# Shaping an antibody interface against a DUF7352 protein

The target was a DUF7352 domain-containing protein from Pseudomonadota: MKTIWKYTLQPDIILEMPAGAEVLSVREQGDEINMWALVDPNAEKEERRFMGFGTGHDVPSAMFKKFIGTAHLQGGSLVFHVFETYL

The starting binder was an antibody Fv: VH: QVQLVESGGGVVQPGRSLRLSCAASGFTLSRYYMHWVRQAPGKGLEWVAIIFGSLGRAYYADSVKGRFTISRDNSKNTLHLQMNSLRAEDTAIYYCARENFYQKGYDLHYGMTVWGQGTTVTVSS VL: QSVLTQPPSVSEAPRQRVTISCSGSSSNIEDMNINWYQQFPGKAPKLLIYYNDERPSGVSDRFSGSKSGTSASLAISGLQSEDEAYYYCAAFRYWLAYGVFGGGTKLTVL

Predicted structure:
């Protein structure tokens, strides 16, 4: 049985997630950027890494595995782009 | 087993520089968000700086920006605070602190749970 | 930028309940996640509450946090003399690269 879990992101974070977890979306909630994933709670855990960068910032693009989404903080004055990266 | 020990405090004149160190044991420093927090005599806590991630991204309170540099030496598992152009208002006890991201399933726990004992910086003429 | 405001002191009799408030002066505290720290004189701070209302392992359930609208609160029930300390609210807004502590509240047990 799968369910949806919420993960609170930081600008560079390694999360322990159930294996095979499917990332669904990212979105701002207050000053936080949260990520939702479809998970099997009984699956073995694995580490996955996520990074966020502001528009116009230099980025380590060679580390990027997958673009996750864009979040808008402070009414849209701060915009961050979230990626899953290699560990 | 997890411990932080600050050193390098002292008495210096305004305009001089001082370098603080924070030796970490029992964990790998570069895997955590690390902070410097200070407390002036008889005053409250003031956040100073943070460093995190494998890229070593660093940010500063406005009161120290341009004068202070947070850094780390991963080979020695040591955090540093280089303090330049010191002013009287920089007089404080300086603490290093580890941000504890405790993630279990979908729960993410955070906060400064590991603190050093502090090192005292006095800036006076 | 953002300032967290706390009363300078609070006091209450033993075995009673006290509440310490924390409010933002220029920003909506609803968007912040508030931590609370306890500090005894001469000692480093200790985390009591994180993420507004969560307790770390080893912290007594006499300590509780809440956040409502424009303010956050730390409540201490069953007051004991060993609860006399300074208490700080704090917010670290990692995406904004900004951290702030409240001014601190001295708790006196009468």

Numbering runs sequentially along each chain, and antibody residues are marked heavy or light. Every structure and binding verdict here came from computation rather than experiment.

The site centered on the target's stretch from Trp5 to Glu16, two strands joined by a loop at Leu9, Gln10 and Pro11. The heavy chain's binding loops (CDRs) lay along it, while the light chain reached acidic Asp31 and a hydrophobic patch around Ile33, Leu73 and Phe80. A script made each variant from the best design so far, the baseline.

## 1. Heavy Phe52 and Phe101

The first variant paired heavy p.Phe52Leu in CDR-H2 with heavy p.Phe101Tyr in CDR-H3. Heavy Phe52 had rested against target Pro11 and Asp12, and heavy Phe101 against Gln10.

The calculation had no real preference, and the baseline stayed. Heavy Leu52 kept only Pro11, while heavy Tyr101 met target Ile13 and Leu15 and hydrogen-bonded to the Glu16 backbone. Gains and losses may have canceled.

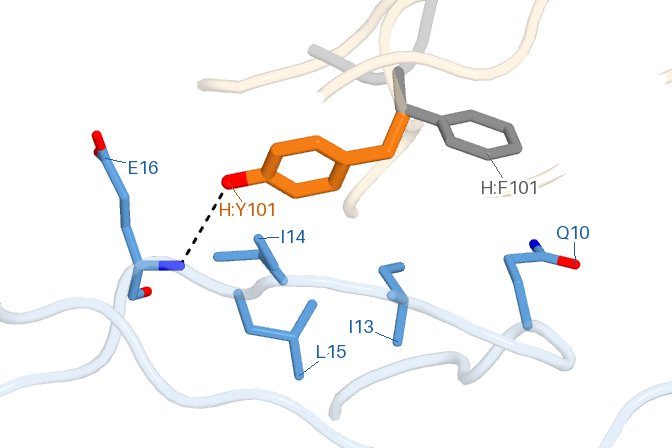
Heavy p.Phe101Tyr near target Gln10, Ile13, Leu15 and Glu16, with the old side chain gray, the new one orange and target residues blue. In every panel, a dashed line is a polar contact in that particular model; some don't hold up in repeat predictions, and the text doesn't count them.

## 2. Light Trp95 and Leu96

Light p.Trp95Ala and p.Leu96His altered CDR-L3. The tryptophan had hydrogen-bonded to the target's Leu9 backbone and nestled among Leu9, Gln10, Pro11, Ile33, Gly52, Leu73 and Phe80. The leucine had touched Gln74 and Leu78.

This pair was strongly disfavored by the calculation, and the antibody could not be placed reliably. Removing a large ring from a hydrophobic pocket was the likely cause, though the changes were not separated.

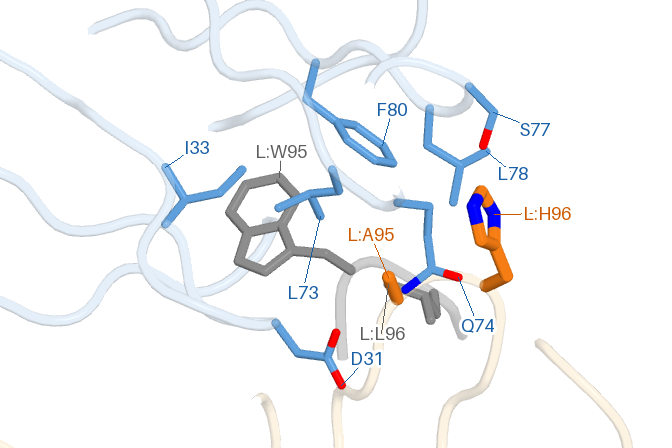
Light p.Trp95Ala and p.Leu96His, overlaid on the earlier pose, with target Ile33, Leu73, Gln74, Leu78 and Phe80.

## 3. Heavy Arg31 and light Tyr94

Heavy p.Arg31Asp in CDR-H1 came with light p.Tyr94Ser in CDR-L3. The arginine had formed a salt bridge with target Glu47, and the tyrosine had leaned on Gln10.

The variant was predicted to bind much more weakly. Heavy Asp31 found no lasting partner, and light Ser94 touched target Pro11. The charge reversal, the missing ring or both could have been responsible.

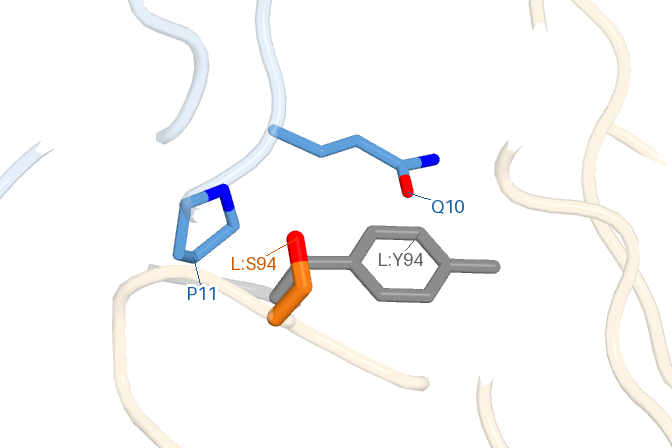
Light p.Tyr94Ser beside target Gln10 and Pro11.

## 4. Heavy Asp107

Heavy p.Asp107Ser replaced a CDR-H3 aspartate that had made no consistent contact with the target.

The calculation favored it, and it became the baseline. Heavy Ser107 only grazed target Thr8, so direct contacts explained little. Shedding a negative charge near a site with several acidic residues may have helped.

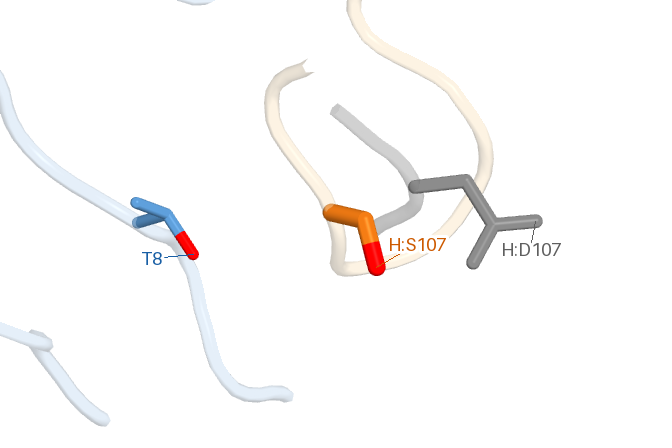
Heavy p.Asp107Ser next to target Thr8.

## 5. Light Asp31 and Arg93

Light p.Asp31Gly in CDR-L1 accompanied light p.Arg93Asp in CDR-L3. Light Asp31 had brushed target Gly30, while light Arg93 had formed a salt bridge with the target's own Asp31.

Predicted binding weakened. Light Gly31 skimmed target Asp31, light Asp93 held nothing steadily, and heavy Gln103 lost target Leu15 and Glu16. Putting an acid opposite an acid plausibly contributed.

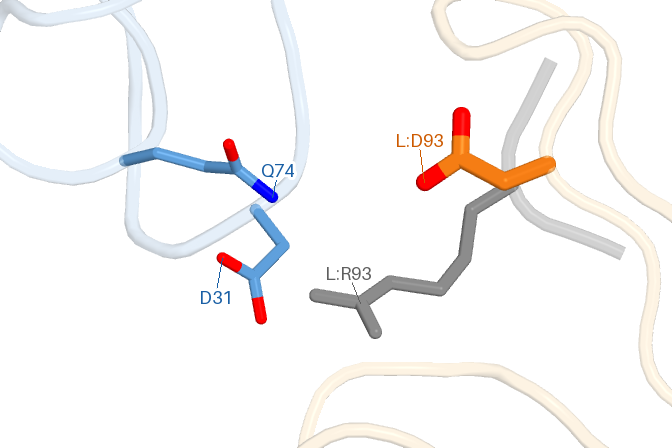
Light p.Arg93Asp with target Asp31 and Gln74.

## 6. Heavy Leu108

Heavy p.Leu108Thr changed a CDR-H3 leucine that had lain across target Thr8, Gln10 and Ile13.

The change was disfavored by the calculation. Threonine hydrogen-bonded to the Thr8 backbone but gave up the leucine's packing. Despite added contacts elsewhere, nonpolar coverage seemed worth more here than the new bond.

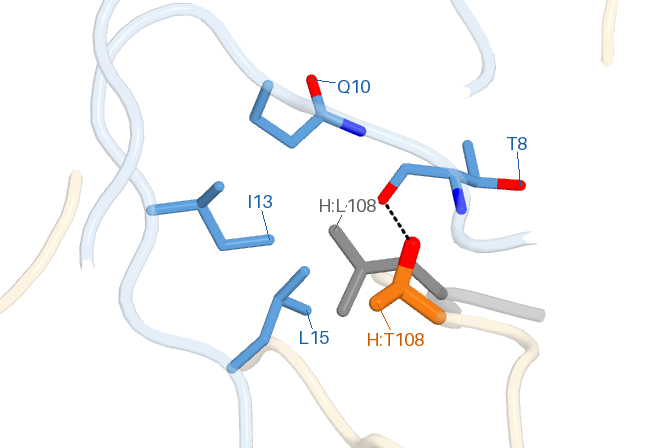
Heavy p.Leu108Thr among target Thr8, Gln10, Ile13 and Leu15.

## 7. Heavy Phe101 and light Leu96

This variant combined heavy p.Phe101Gln and light p.Leu96Ser. In the baseline, the phenylalanine had covered target Gln10 and Ile13, and the leucine had met Asp31 and Gln74.

It was predicted to bind more weakly. Heavy Gln101 retained only Ile13, and light Ser96 made just glancing contacts. Both changes traded hydrophobic bulk for polarity, probably loosening the fit.

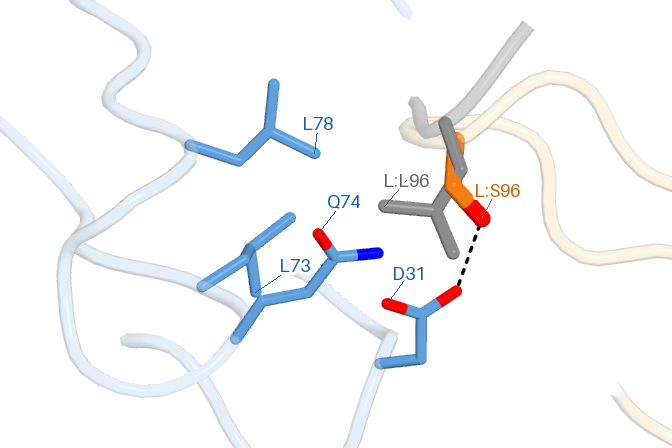
Light p.Leu96Ser near target Asp31, Leu73, Gln74 and Leu78.

## 8. Heavy Phe101 and Tyr110

Heavy p.Phe101Ala and p.Tyr110Pro both fell in CDR-H3. The phenylalanine had sat against target Gln10 and Ile13, while the tyrosine had scarcely reached Gln10.

The calculation disfavored the pair. Heavy Ala101 made a backbone hydrogen bond with target Ile14, and heavy Pro110 remained peripheral. However, heavy Gln103 lost target Glu16 and heavy Leu108 lost Ile13, suggesting that the loop had shifted.

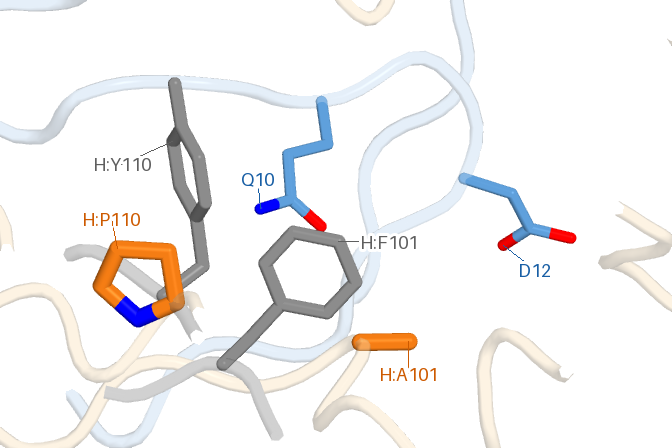
Heavy p.Phe101Ala and p.Tyr110Pro near target Gln10 and Asp12, with the old binder overlaid on the new pose.

## 9. Light Leu96

Light p.Leu96Tyr put an aromatic ring where leucine had contacted target Asp31 and Gln74.

Predicted binding was essentially unchanged, so leucine stayed. The tyrosine kept those partners, added Leu73 and Leu78, and hydrogen-bonded to Asp31. The position apparently had room for a ring, but the extra contacts brought no clear advantage.

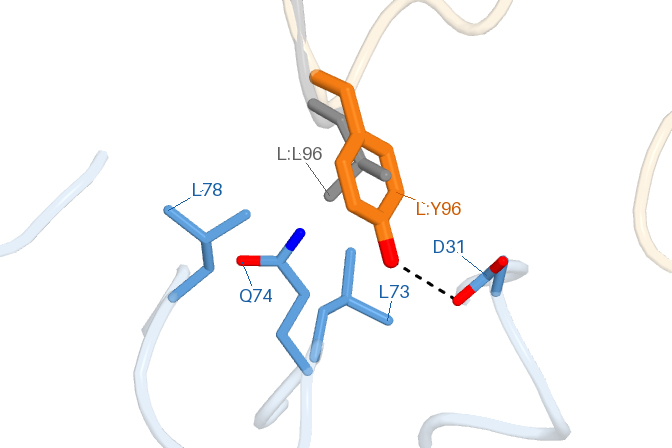
Light p.Leu96Tyr with target Asp31, Leu73, Gln74 and Leu78.

## 10. Heavy Ser54 and light Leu96

Heavy p.Ser54Trp in CDR-H2 was paired with light p.Leu96Asn. The serine had lightly touched target Asp12, Arg49, Met51 and Met63, and the leucine had rested on Asp31 and Gln74.

Weaker binding was predicted. Heavy Trp54 lay against Met63 and bonded to Asp12 through its backbone, while light Asn96 met Leu78. Losing the leucine's contacts, along with heavy Gln103's packing on target Leu15 and Glu16, may have outweighed those gains.

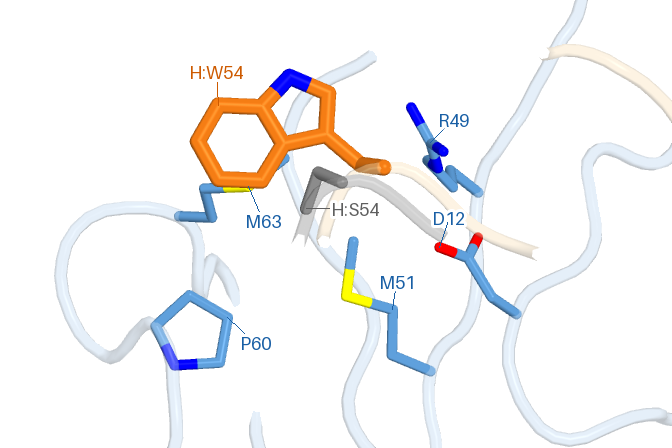
Heavy p.Ser54Trp amid target Asp12, Arg49, Met51, Pro60 and Met63.

## 11. Light Tyr94

Light p.Tyr94Phe removed the hydroxyl from a ring that had pressed against target Gln10 and Pro11.

This variant was predicted to bind more tightly and became the baseline. Phenylalanine kept the same partners, so contacts alone did not explain the gain. Perhaps the hydroxyl had been partly shielded from water without a compensating hydrogen bond.

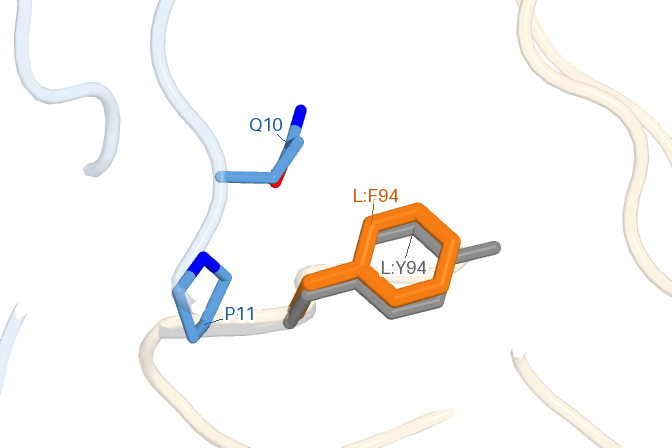
Light p.Tyr94Phe beside target Gln10 and Pro11.

## 12. Heavy Tyr106

Heavy p.Tyr106Leu replaced a CDR-H3 tyrosine that had hydrogen-bonded to target Trp5 and packed against Trp5 and Lys6.

The calculation disfavored it by a wide margin. Leucine kept only the Trp5 packing, and heavy Gln103 lost its packing against target Leu15 and Glu16. Hydrophobicity alone seemed insufficient to anchor the loop on this strand.

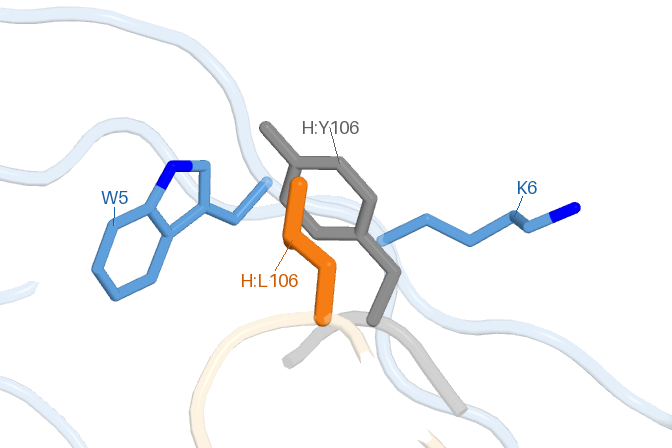
Heavy p.Tyr106Leu near target Trp5 and Lys6.

## 13. Heavy Gln103

Heavy p.Gln103Tyr altered the CDR-H3 glutamine that had lain along target Leu15 and Glu16, hydrogen-bonding to the latter's backbone.

The result was weaker predicted binding. Tyrosine touched target Tyr7 and Leu15 and bonded to the Thr8 backbone instead, while heavy Phe101 lost Ile13. The slimmer glutamine probably suited the strand edge at Glu16 better.

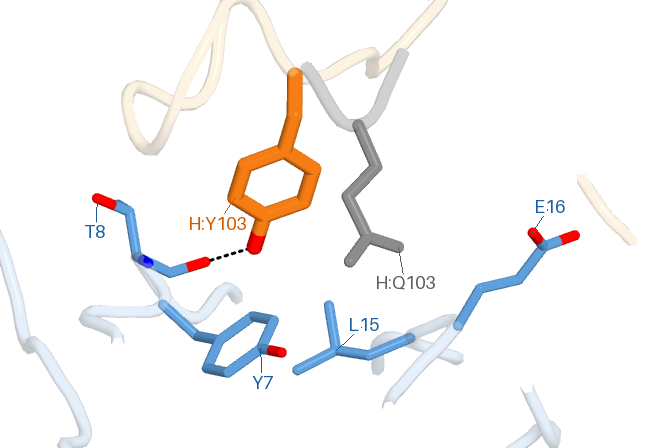
Heavy p.Gln103Tyr among target Tyr7, Thr8, Leu15 and Glu16.

## 14. Heavy Asn100

Heavy p.Asn100Gln lengthened a CDR-H3 side chain that had no regular partner on the target.

The calculation was indifferent, and asparagine was retained. Glutamine found no partner either, consistent with a mild change outside the contact surface.

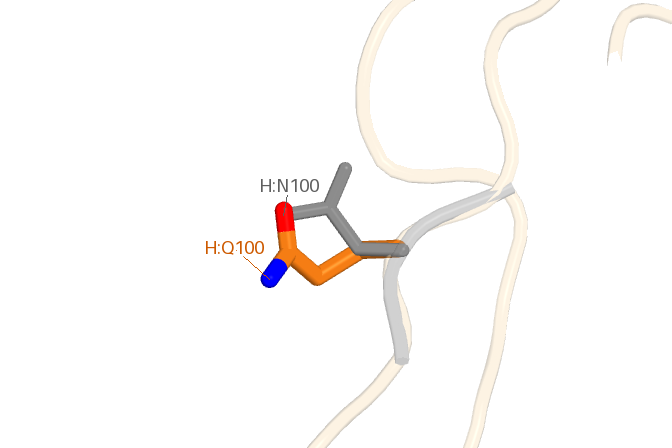
Heavy p.Asn100Gln, with no target residue close enough to draw.

## 15. Heavy Tyr106 and light Ile29

Heavy p.Tyr106Pro came with light p.Ile29Asp in CDR-L1. The tyrosine had contacted target Trp5 and Lys6, with a hydrogen bond to Trp5, while the isoleucine had no persistent target contact.

Favored by the calculation, the pair entered the baseline. Heavy Pro106 lay along target Trp5, Lys6 and Tyr7 and made a backbone-to-backbone hydrogen bond with Thr8. Proline's rigidity may have set the loop against the strand in a way leucine had not. Light Asp29 gained no steady contact, but an indirect contribution could not be excluded.

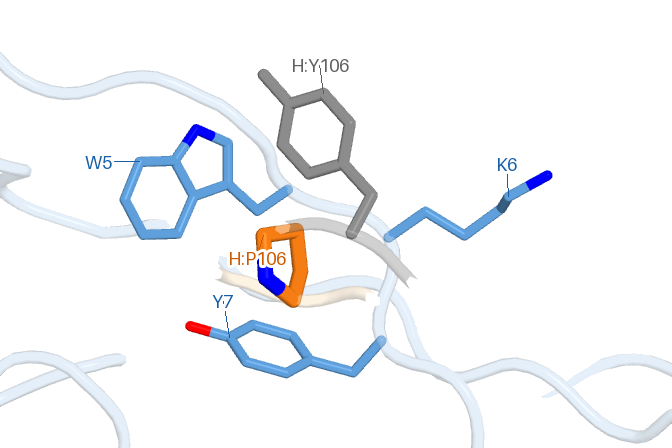
Heavy p.Tyr106Pro alongside target Trp5, Lys6 and Tyr7.

## 16. Light Trp95 and Leu96

Light p.Trp95Arg and p.Leu96Asn replaced the tryptophan in the target's hydrophobic pocket and the leucine against target Asp31 and Gln74.

Far weaker binding was predicted, and no dependable arrangement of the complex emerged. Arginine's charge would likely be costly to bury in that pocket, although the asparagine may have shared the blame.

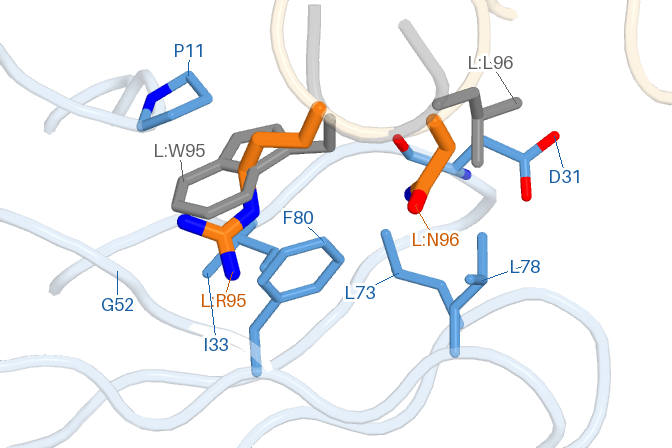
Light p.Trp95Arg and p.Leu96Asn, superimposed on the earlier pose, with target Pro11, Asp31, Ile33, Leu73 and Phe80.

## 17. Heavy Ser54 and light Trp95

Heavy p.Ser54Arg was combined with light p.Trp95Leu. The serine had skirted target Asp12, Arg49, Met51 and Met63, and the tryptophan had filled the pocket while bonding to the Leu9 backbone.

The calculation strongly disfavored this variant. Light Leu95 kept much of the pocket but lost Leu9 and Gly52. Heavy Arg54 touched target Met63 and hydrogen-bonded with Asp12 and Leu87, yet sat near positively charged Arg49. Heavy Pro106 also lost its bond to target Thr8. Incomplete pocket filling and charge repulsion were both plausible causes.

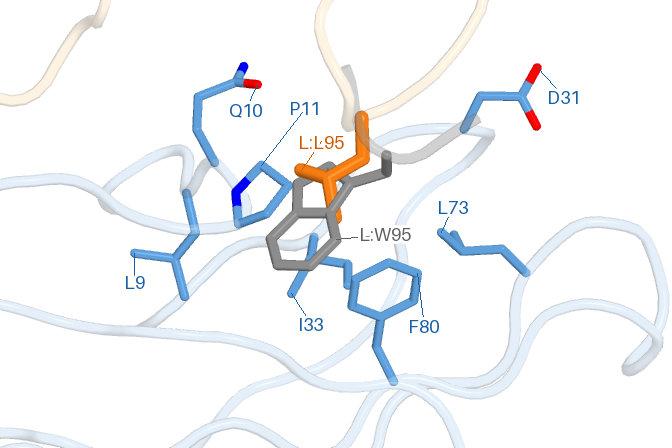
Light p.Trp95Leu among target Leu9, Gln10, Pro11, Ile33, Leu73 and Phe80.

## What this target wants from a binder

The best design was variant 15, carrying heavy p.Tyr106Pro and p.Asp107Ser with light p.Ile29Asp and p.Tyr94Phe. It was predicted to bind much more tightly than the start, with a confidently modeled interface.

Its sequence was: VH: QVQLVESGGGVVQPGRSLRLSCAASGFTLSRYYMHWVRQAPGKGLEWVAIIFGSLGRAYYADSVKGRFTISRDNSKNTLHLQMNSLRAEDTAIYYCARENFYQKGPSLHYGMTVWGQGTTVTVSS VL: QSVLTQPPSVSEAPRQRVTISCSGSSSNDEDMNINWYQQFPGKAPKLLIYYNDERPSGVSDRFSGSKSGTSASLAISGLQSEDEAYYYCAAFRFWLAYGVFGGGTKLTVL

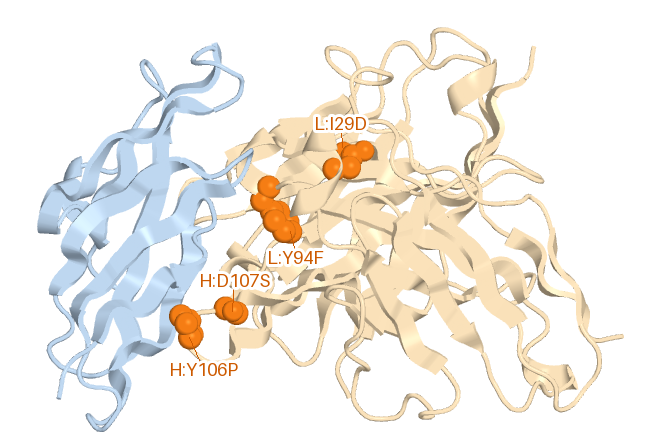
The final complex, with the target pale blue, the binder pale orange and side chains that differ from the start as orange spheres.

In the light chain, the predictions favored Trp95 filling the hydrophobic pocket and bonding to the target's Leu9 backbone. Every variant lacking it fared far worse, though each carried another change. Beside it, they favored phenylalanine at 94, a bulky leucine or tyrosine at 96, and probably arginine at 93 facing target Asp31.

In the heavy chain, they favored a CDR-H3 fitted closely to the target's strands: glutamine at 103 for the Glu16 backbone, neutral serine at 107 and hydrophobic leucine at 108. Paired changes also pointed to an aromatic ring at 101 and proline at 106.

The predictions argued against swapping these packing residues for small or polar ones, placing leucine at heavy 106, or bringing like charges near target Asp31 and Arg49. A new hydrogen bond was often not enough when existing packing was lost.